Editing a minibinder against a SpoIIAA-like protein

The target is a SpoIIAA-like protein from Gammaproteobacteria, or possibly one domain of it.

Target sequence: MLFPNLGQFSLTVSNNILEVYVTGAWDLAMANLLVDEMLPISEEFNNVHWAAIIDCRRWVLSTPESQVKVREGIARNIEKGLRRAAYVVDTNHIKHVQLERTNPQLTDSSPTLQAYERQYFSSYLEALKWLQSEGYTP

Starting binder sequence: MTEREELIEFTKKAIRRTEKVKEEHEKFYEENPDDPEYPKEEQKEVIEYLEKQIEILKEQLRELEQ

Modelled complex:
Amino acid sequence: MLFPNLGQFSLTVSNNILEVYVTGAWDLAMANLLVDEMLPISEEFNNVHWAAIIDCRRWVLSTPESQVKVREGIARNIEKGLRRAAYVVDTNHIKHVQLERTNPQLTDSSPTLQAYERQYFSSYLEALKWLQSEGYTP
Amino acid sequence: MTEREELIEFTKKAIRRTEKVKEEHEKFYEENPDDPEYPKEEQKEVIEYLEKQIEILKEQLRELEQ
Repeated sequence: MLFPNLGQFSLTVSNNILEVYVTGAWDLAMANLLVDEMLPISEEFNNVHWAAIIDCRRWVLSTPESQVKVREGIARNIEKGLRRAAYVVDTNHIKHVQLERTNPQLTDSSPTLQAYERQYFSSYLEALKWLQSEGYTP
Repeated sequence: MTEREELIEFTKKAIRRTEKVKEEHEKFYEENPDDPEYPKEEQKEVIEYLEKQIEILKEQLRELEQ
């Protein structure tokens, strides 16, 4: 099956889980679009704790500027109640390096950032099971 | 437009986009040659990975155009 790499995303809220699908290669413009679209979604949760499940299996890579922009966006989402991020990603080493760089450093943290946790899974089902074990349901 | 023609156009766009992202990495590395956050080994891995993705897409395009 052929999946074009167009640098796109989709966002779906189900109860207290934000479902994110990410595809293709990303530059700064795409990161800006994601961050802008996340603003009203983060406000909709109204500082109630929420989680994200992010399927990156069709994501290629992001430029350094894109990584920095998304990291800033994630930090803002954490201030707005994001507490768990479950990444679904293949085992490619460089993709994992970029995802780690794209997340705020846990050791630099305010108490709110210390409450945030991210984990990596090779299957969507295992990622969802982890979120459910943490109290988040679709 | 047919489903096959749509797939061809999407694949061409994906190739162009991935090439652009590779070029932007190269430019960033040229402008920041000794940044400790981006070691030289990582730079090489990123470019090689992007080149592989481009070749995969080009092969898919050739198959669609048969």

All structures and binding effects described here were computed, and none was measured.

Step 1. The binder edits were p.Glu45Arg and p.Leu57Lys, and by the model's reckoning the variant was a much weaker binder than the parent sequence. Glu45, in the second helix, had hydrogen-bonded to target His93, whereas arginine lay against target Ile94. Leu57 had no steady partner, and lysine only grazed target Val60. Losing a hydrogen bond and putting positive charge beside hydrophobic surface may both have cost something. The pair was dropped.

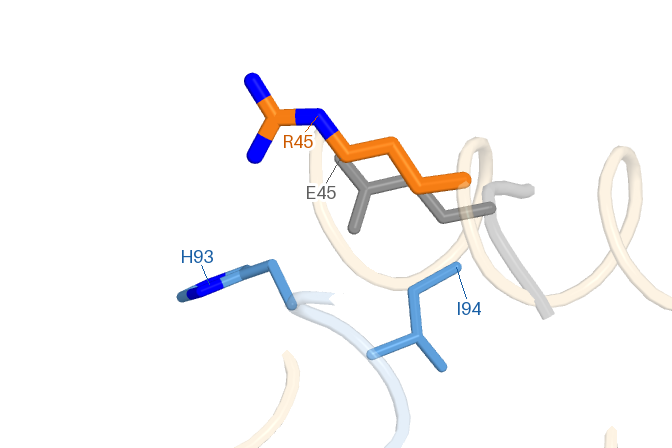
The p.Glu45Arg edit near target His93 and Ile94, with the old side chain gray, the new one orange and target residues blue. Each close-up shows one of several predicted models, with close polar atoms joined by dashes; some don't hold up in repeat predictions, and the text doesn't count them.

Step 2. On the matter of p.Tyr38Gln with p.Val46Thr, predicted binding suffered. Tyr38, in the binder's loop, had rested against target Pro64 and Arg101. Glutamine hydrogen-bonded to the arginine but left the proline. Thr46 kept valine's contact with target Ile94 and added a hydrogen bond to target Gln98. The new bonds probably did not repay the lost nonpolar surface, since polar groups must shed water to make them. Neither edit was kept.

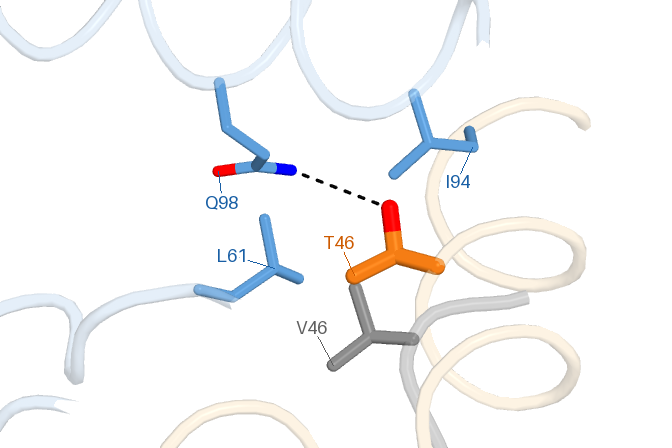
The p.Val46Thr edit with target Leu61, Ile94 and Gln98.

Step 3. The computed annotation for p.Tyr38Trp plus p.Glu42Gln was affinity-reducing. Tryptophan preserved tyrosine's contacts and also reached target Gln67. Gln42 still touched target Ile94, but its link to target Arg101 went from a salt bridge to a hydrogen bond, and binder Glu37 lost its own salt bridge to that arginine. Poorer charge pairing seemed the likelier cause, although the larger ring could have contributed. The parent sequence stayed.

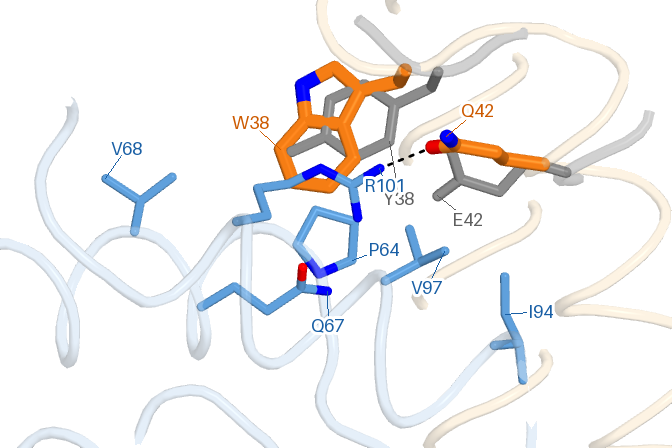
The p.Tyr38Trp and p.Glu42Gln edits around target Pro64, Gln67, Ile94 and Arg101.

Step 4. Assuming the binder acquired p.Val46Phe and p.Leu50Phe, the complex was expected to be far less stable. Both rings, a turn apart on the second helix, found extra partners. Phe46 added target Leu61 and Gln98 to Ile94, and Phe50 added target Val60 to Leu61. However, binder Glu37 lost its salt bridge to target Arg101, and binder Glu42 left target Ile94. The added bulk may have displaced this end of the binder, and the pair was discarded.

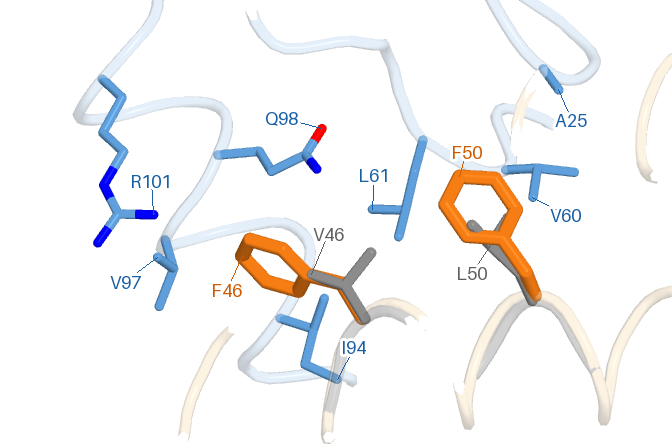
The p.Val46Phe and p.Leu50Phe edits beside target Val60, Leu61, Ile94 and Gln98.

Step 5. What p.Ala14Tyr and p.Thr18Trp did to modelled binding was weaken it. On the first helix, Ala14 had sat against target Pro4 and Asn5, and tyrosine met target Leu6 instead. Trp18 kept threonine's contact with target Ala25 and spread to Gly24 and Val60, while binder Tyr49 lost its hydrogen bond to the Val60 backbone. I read this as possible crowding where small residues had let the helix lie close. Both edits were set aside.

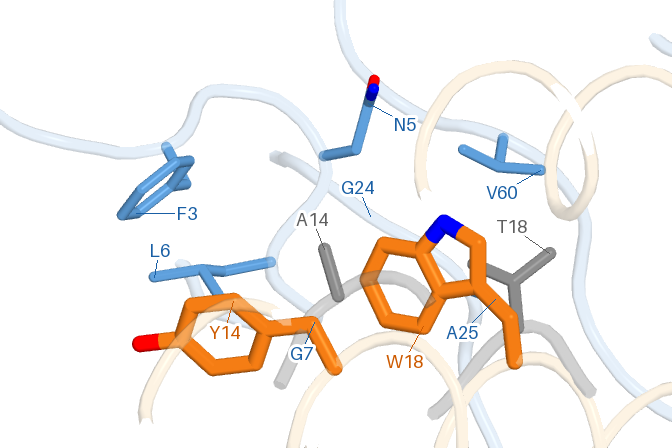
The p.Ala14Tyr and p.Thr18Trp edits near target Asn5, Leu6, Gly24, Ala25 and Val60.

Step 6. A note on p.Arg17Tyr with p.Tyr49Arg: the pair sharply weakened predicted affinity. Tyr17 replaced a salt bridge to target Asp27 with a hydrogen bond, and touched target Gly7 and Met30. Arg49 retained tyrosine's bond to the target Val60 backbone, but left target Asn92 and Ile94 and brought positive charge close to target Lys95. Repulsion and lost hydrophobic contact were plausible reasons, though the two edits were not separated. Neither went forward.

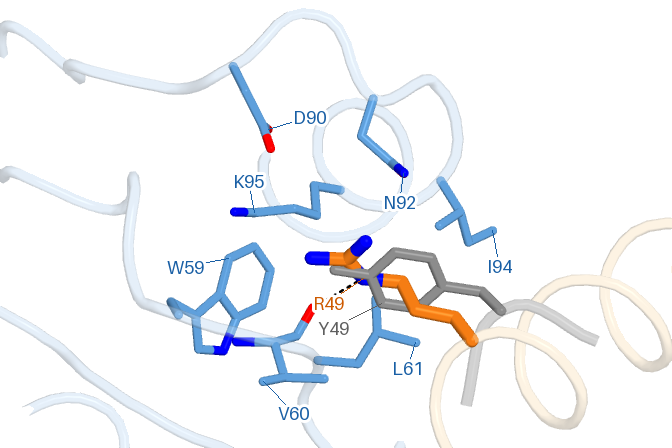
The p.Tyr49Arg edit among target Val60, Leu61, Asn92, Ile94 and Lys95.

Step 7. With p.Ala14Trp and p.Glu24Asn, the model reckoned the variant a far weaker binder than the parent sequence. Trp14 exchanged target Pro4 and Asn5 for Leu6 and Gly24. Asn24 stayed against target Thr63 and removed a like-charge approach to target Asp27, which should have been harmless. Further along the helix from the new ring, binder Lys20 lost its salt bridge and binder Val21 left target Trp26, again suggesting trouble with bulk at position 14. The pair was rejected.

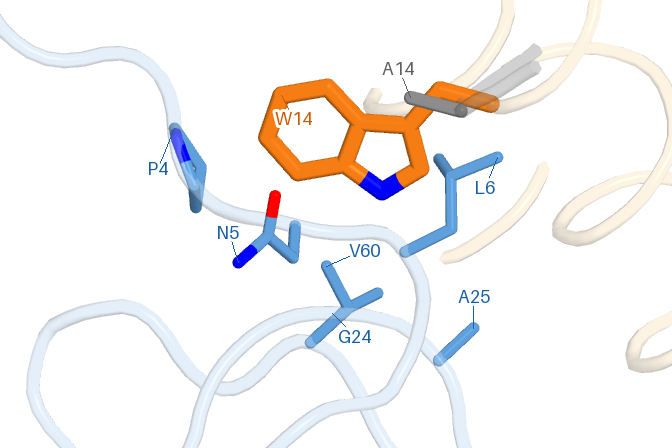
The p.Ala14Trp edit near target Pro4, Asn5, Leu6 and Gly24.

Step 8. As for p.Phe10Leu and p.His25Asn, predicted binding improved. Leu10 touched target Pro4 and Leu6, just as phenylalanine had. His25 had hydrogen-bonded to the target Ser62 backbone and leaned on Thr63 and Pro64, whereas asparagine only brushed all three. These contacts did not explain the gain, although smaller side chains may have let the first helix settle more comfortably. This variant became the parent sequence.

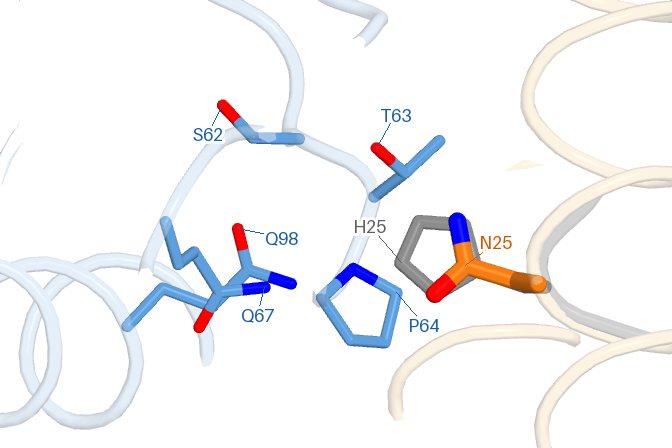
The p.His25Asn edit beside target Ser62, Thr63 and Pro64.

Step 9. For p.Arg17Gln with p.Tyr49Ile, the model's annotation was affinity-enhancing. In the new parent sequence, Arg17 merely touched target Gly7, and glutamine hydrogen-bonded to that residue's backbone. Ile49 gave up tyrosine's contacts with target Val60 and Asn92 but held Leu61 and Ile94, natural partners for an aliphatic side chain. The first helix also picked up contacts with target Phe3, Leu6 and Ser62. Either edit could have driven the gain, and both were carried forward.

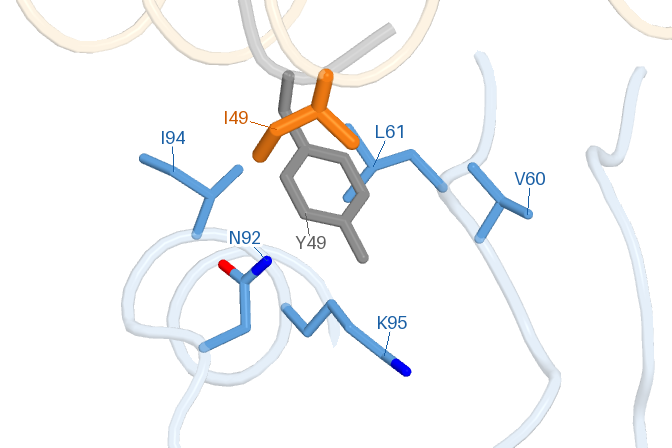
The p.Tyr49Ile edit with target Val60, Leu61, Asn92 and Ile94.

Step 10. Given p.Glu24Met and p.Asn25Asp, the complex was predicted to be about as stable as before. Glu24 had sat near two target acids, Asp27 and Glu65, and methionine removed that repulsion while touching Asp27 and Thr63. Asn25 had by now formed a hydrogen bond to the target Ser62 backbone, which aspartate traded for contact with Thr63. The effects may have cancelled, or both may have been small. The parent sequence was retained.

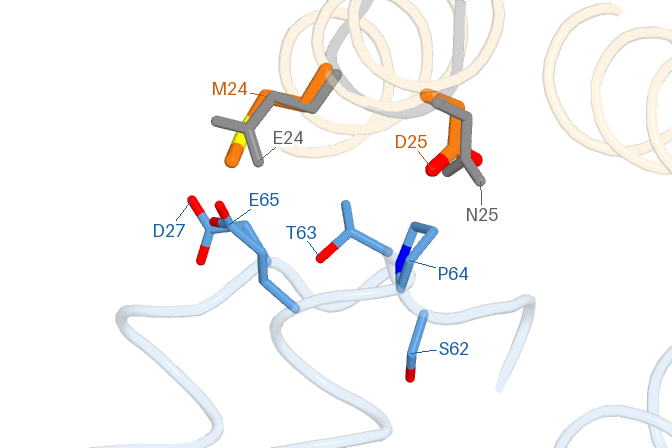
The p.Glu24Met and p.Asn25Asp edits near target Asp27, Ser62, Thr63 and Glu65.

Step 11. What p.Glu3Asp and p.Glu24Arg did to computed binding was leave it much as it was. Binder position 3 had no steady target contact with either acid. Arg24 turned repulsion into a salt bridge with target Glu65, but binder Lys20 lost its bridge to target Asp27 and binder Asn25 lost its hydrogen bond. One ion pair had apparently just replaced another, and the edits were not adopted.

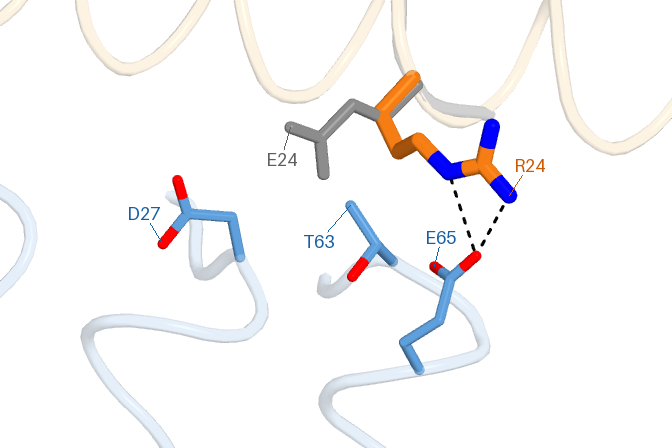
The p.Glu24Arg edit with target Asp27, Thr63 and Glu65.

Step 12. Regarding p.Val21Trp with p.Ile49Tyr, the pair greatly weakened predicted affinity. Val21 had nestled among target Ala25, Trp26, Asp27, Ser62 and Thr63. Tryptophan kept only Ala25 and Asp27, with a hydrogen bond to the Ala25 backbone, and binder Leu7 and Thr11 lost contacts near the target's N-terminus. Tyr49 recovered its earlier contacts with target Val60 and Asn92. Since previous parent sequences had carried that tyrosine, an oversized residue 21 was the stronger suspect. Both edits were dropped.

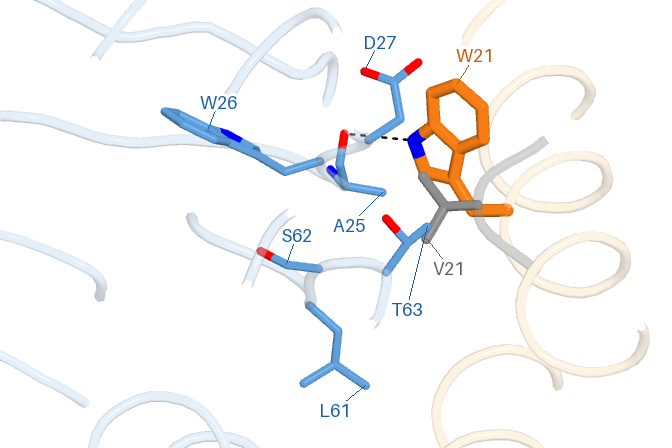
The p.Val21Trp edit among target Ala25, Trp26, Asp27, Ser62 and Thr63.

Step 13. By the model's reckoning, p.Leu7Ile with p.Glu45Asp gave about as good a binder as the parent sequence. Ile7 kept leucine's contacts with target Met1 and Phe3 and added Pro4. Asp45 lay against target Ile94, as glutamate had. Both edits preserved the side chain's chemistry and its partners, which probably explained the flat result. Nothing was carried forward.

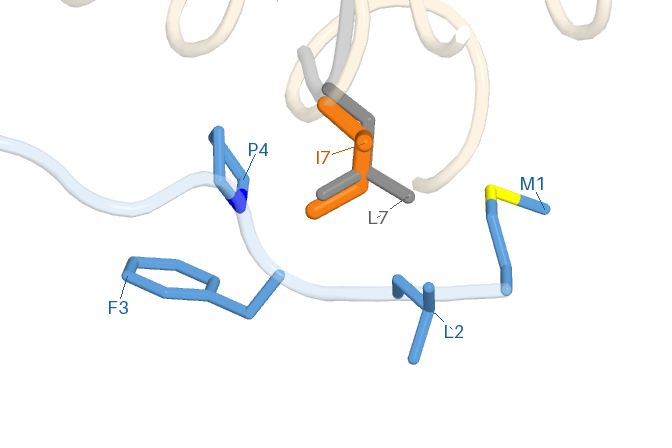
The p.Leu7Ile edit beside target Met1, Phe3 and Pro4.

Step 14. When it came to p.Glu42Ile and p.Leu57Trp, modelled binding suffered. Ile42 gave up the salt bridge to target Arg101 for hydrophobic contact with target Ile94 and Val97. Leu57 had only skimmed target Pro4 and Asn5, while tryptophan pressed against Leu2 and Pro4. Binder Leu10, Thr11 and Ala14 lost contacts on that same target loop, so the ring may have disturbed it, adding to the cost of the missing charge. The parent sequence stood.

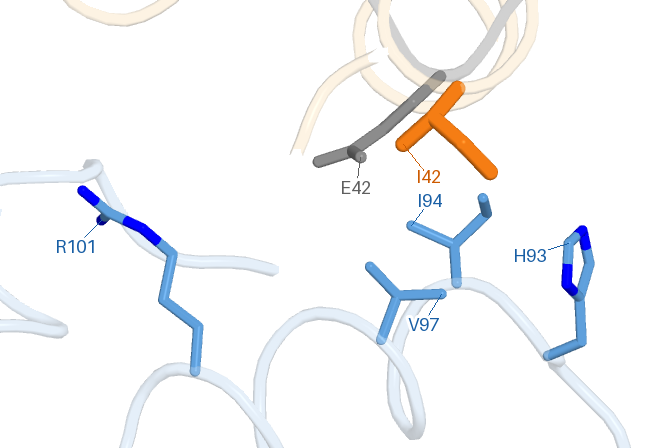
The p.Glu42Ile edit near target Ile94, Val97 and Arg101.

Step 15. The predicted annotation for p.Val46Ile plus p.Leu50Phe was roughly affinity-neutral. Both original residues touched target Leu61. Ile46 added target Ile94, and Phe50 added target Ala25 and Val60, but binder Val21 and Glu24 lost contact with target Thr63. Because Phe50 was tolerated here, the large loss in step 4 more likely came from Phe46 or from two adjacent rings, though the parent sequence had changed in between. These edits were not kept.

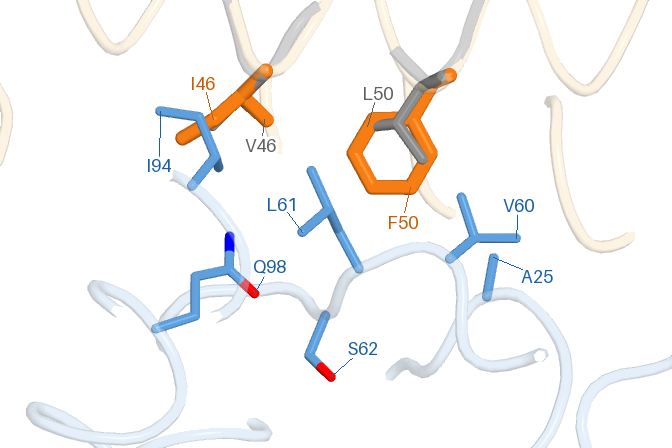
The p.Val46Ile and p.Leu50Phe edits with target Ala25, Val60, Leu61 and Ile94.

Step 16. Were the binder to acquire p.Glu24Gly and p.Tyr38Phe, the complex was expected to remain about equally stable. Gly24 shed the like-charge approaches along with most of the contact to target Thr63. Phe38 met target Pro64 and Arg101 just as tyrosine had. This suggested that the hydroxyl at 38 and the whole side chain at 24 contributed little overall. The parent sequence was unchanged.

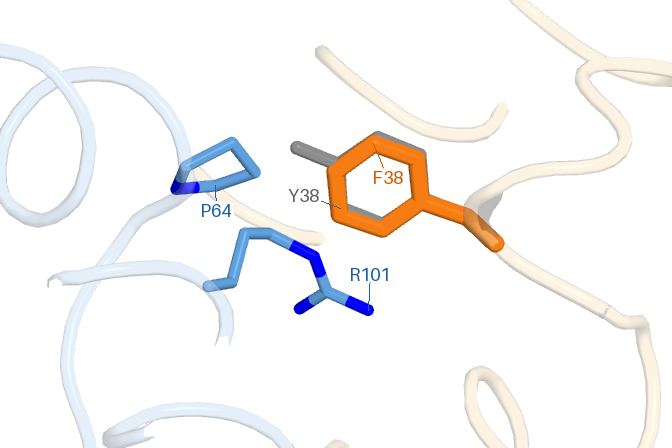
The p.Tyr38Phe edit against target Pro64 and Arg101.

Step 17. The computed effect of p.Glu42Asp and p.Gln53Tyr on binding was to weaken it. Asp42 touched target Ile94 but made no salt bridge to target Arg101, presumably being too short. Tyr53 kept glutamine's contact with target Val60 and hydrogen-bonded to target Asn5, while binder Leu7, Leu10 and Thr11 lost contacts at the target's N-terminus. Either the missing bridge or that rearrangement could have been responsible, and the pair was discarded.

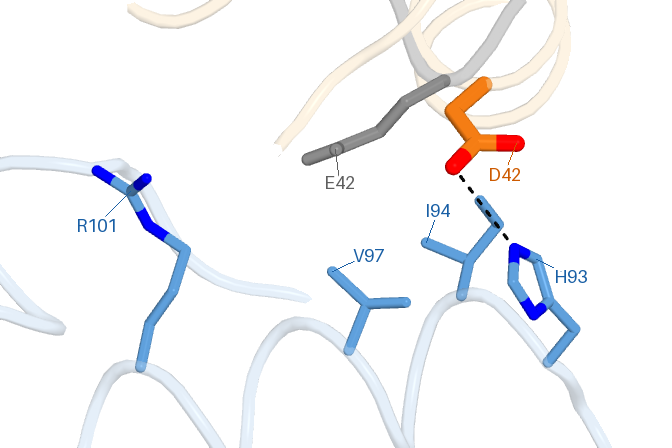
The p.Glu42Asp edit near target Ile94, Val97 and Arg101.

The best design overall was the one from step 9, carrying p.Phe10Leu, p.Arg17Gln, p.His25Asn and p.Tyr49Ile. It was predicted to bind better than the starting design, and its interface was modelled with confidence.

Final binder sequence: MTEREELIELTKKAIRQTEKVKEENEKFYEENPDDPEYPKEEQKEVIEILEKQIEILKEQLRELEQ

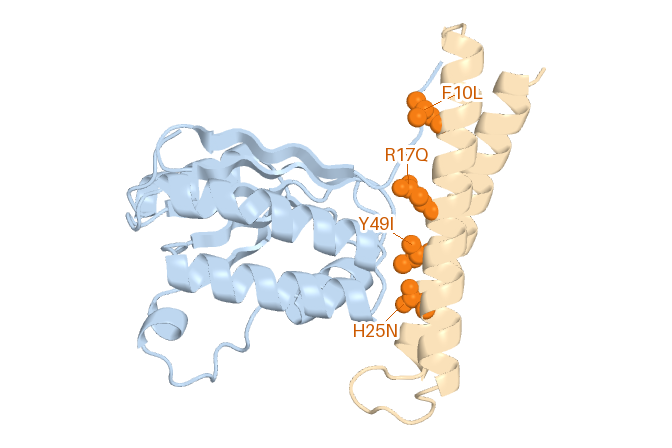
The whole final complex, with the target pale blue, the binder pale orange and side chains that differ from the start as orange spheres.

Since every step changed two residues, the lessons for single positions are inferences. On the binder's first helix, the predictions favored compact side chains: aliphatic residues at 7 and 10 against the target's N-terminal loop, small Ala14 and Thr18, and Val21 between the target's Ala25 and Thr63 segments. Neutral amides at 17 and 25 bonded to the backbone of target Gly7 and Ser62. Position 24 accepted methionine, arginine or glycine without a net gain.

In the binder's loop and second helix, the predictions favored Glu37 and Glu42 paired with target Arg101, and tyrosine or phenylalanine at 38 against target Pro64. Every variant that replaced Glu42 lost its salt bridge and fared worse. The hydrophobic patch at target Leu61 and Ile94 suited valine or isoleucine at 46, isoleucine at 49, and leucine or phenylalanine at 50.

The modelling argued against large aromatics at binder positions 14, 18, 21 and 46, and against arginine at 45 or 49. Extra contacts from a bigger side chain often came with losses elsewhere, whereas both predicted improvements came from pairs of smaller residues.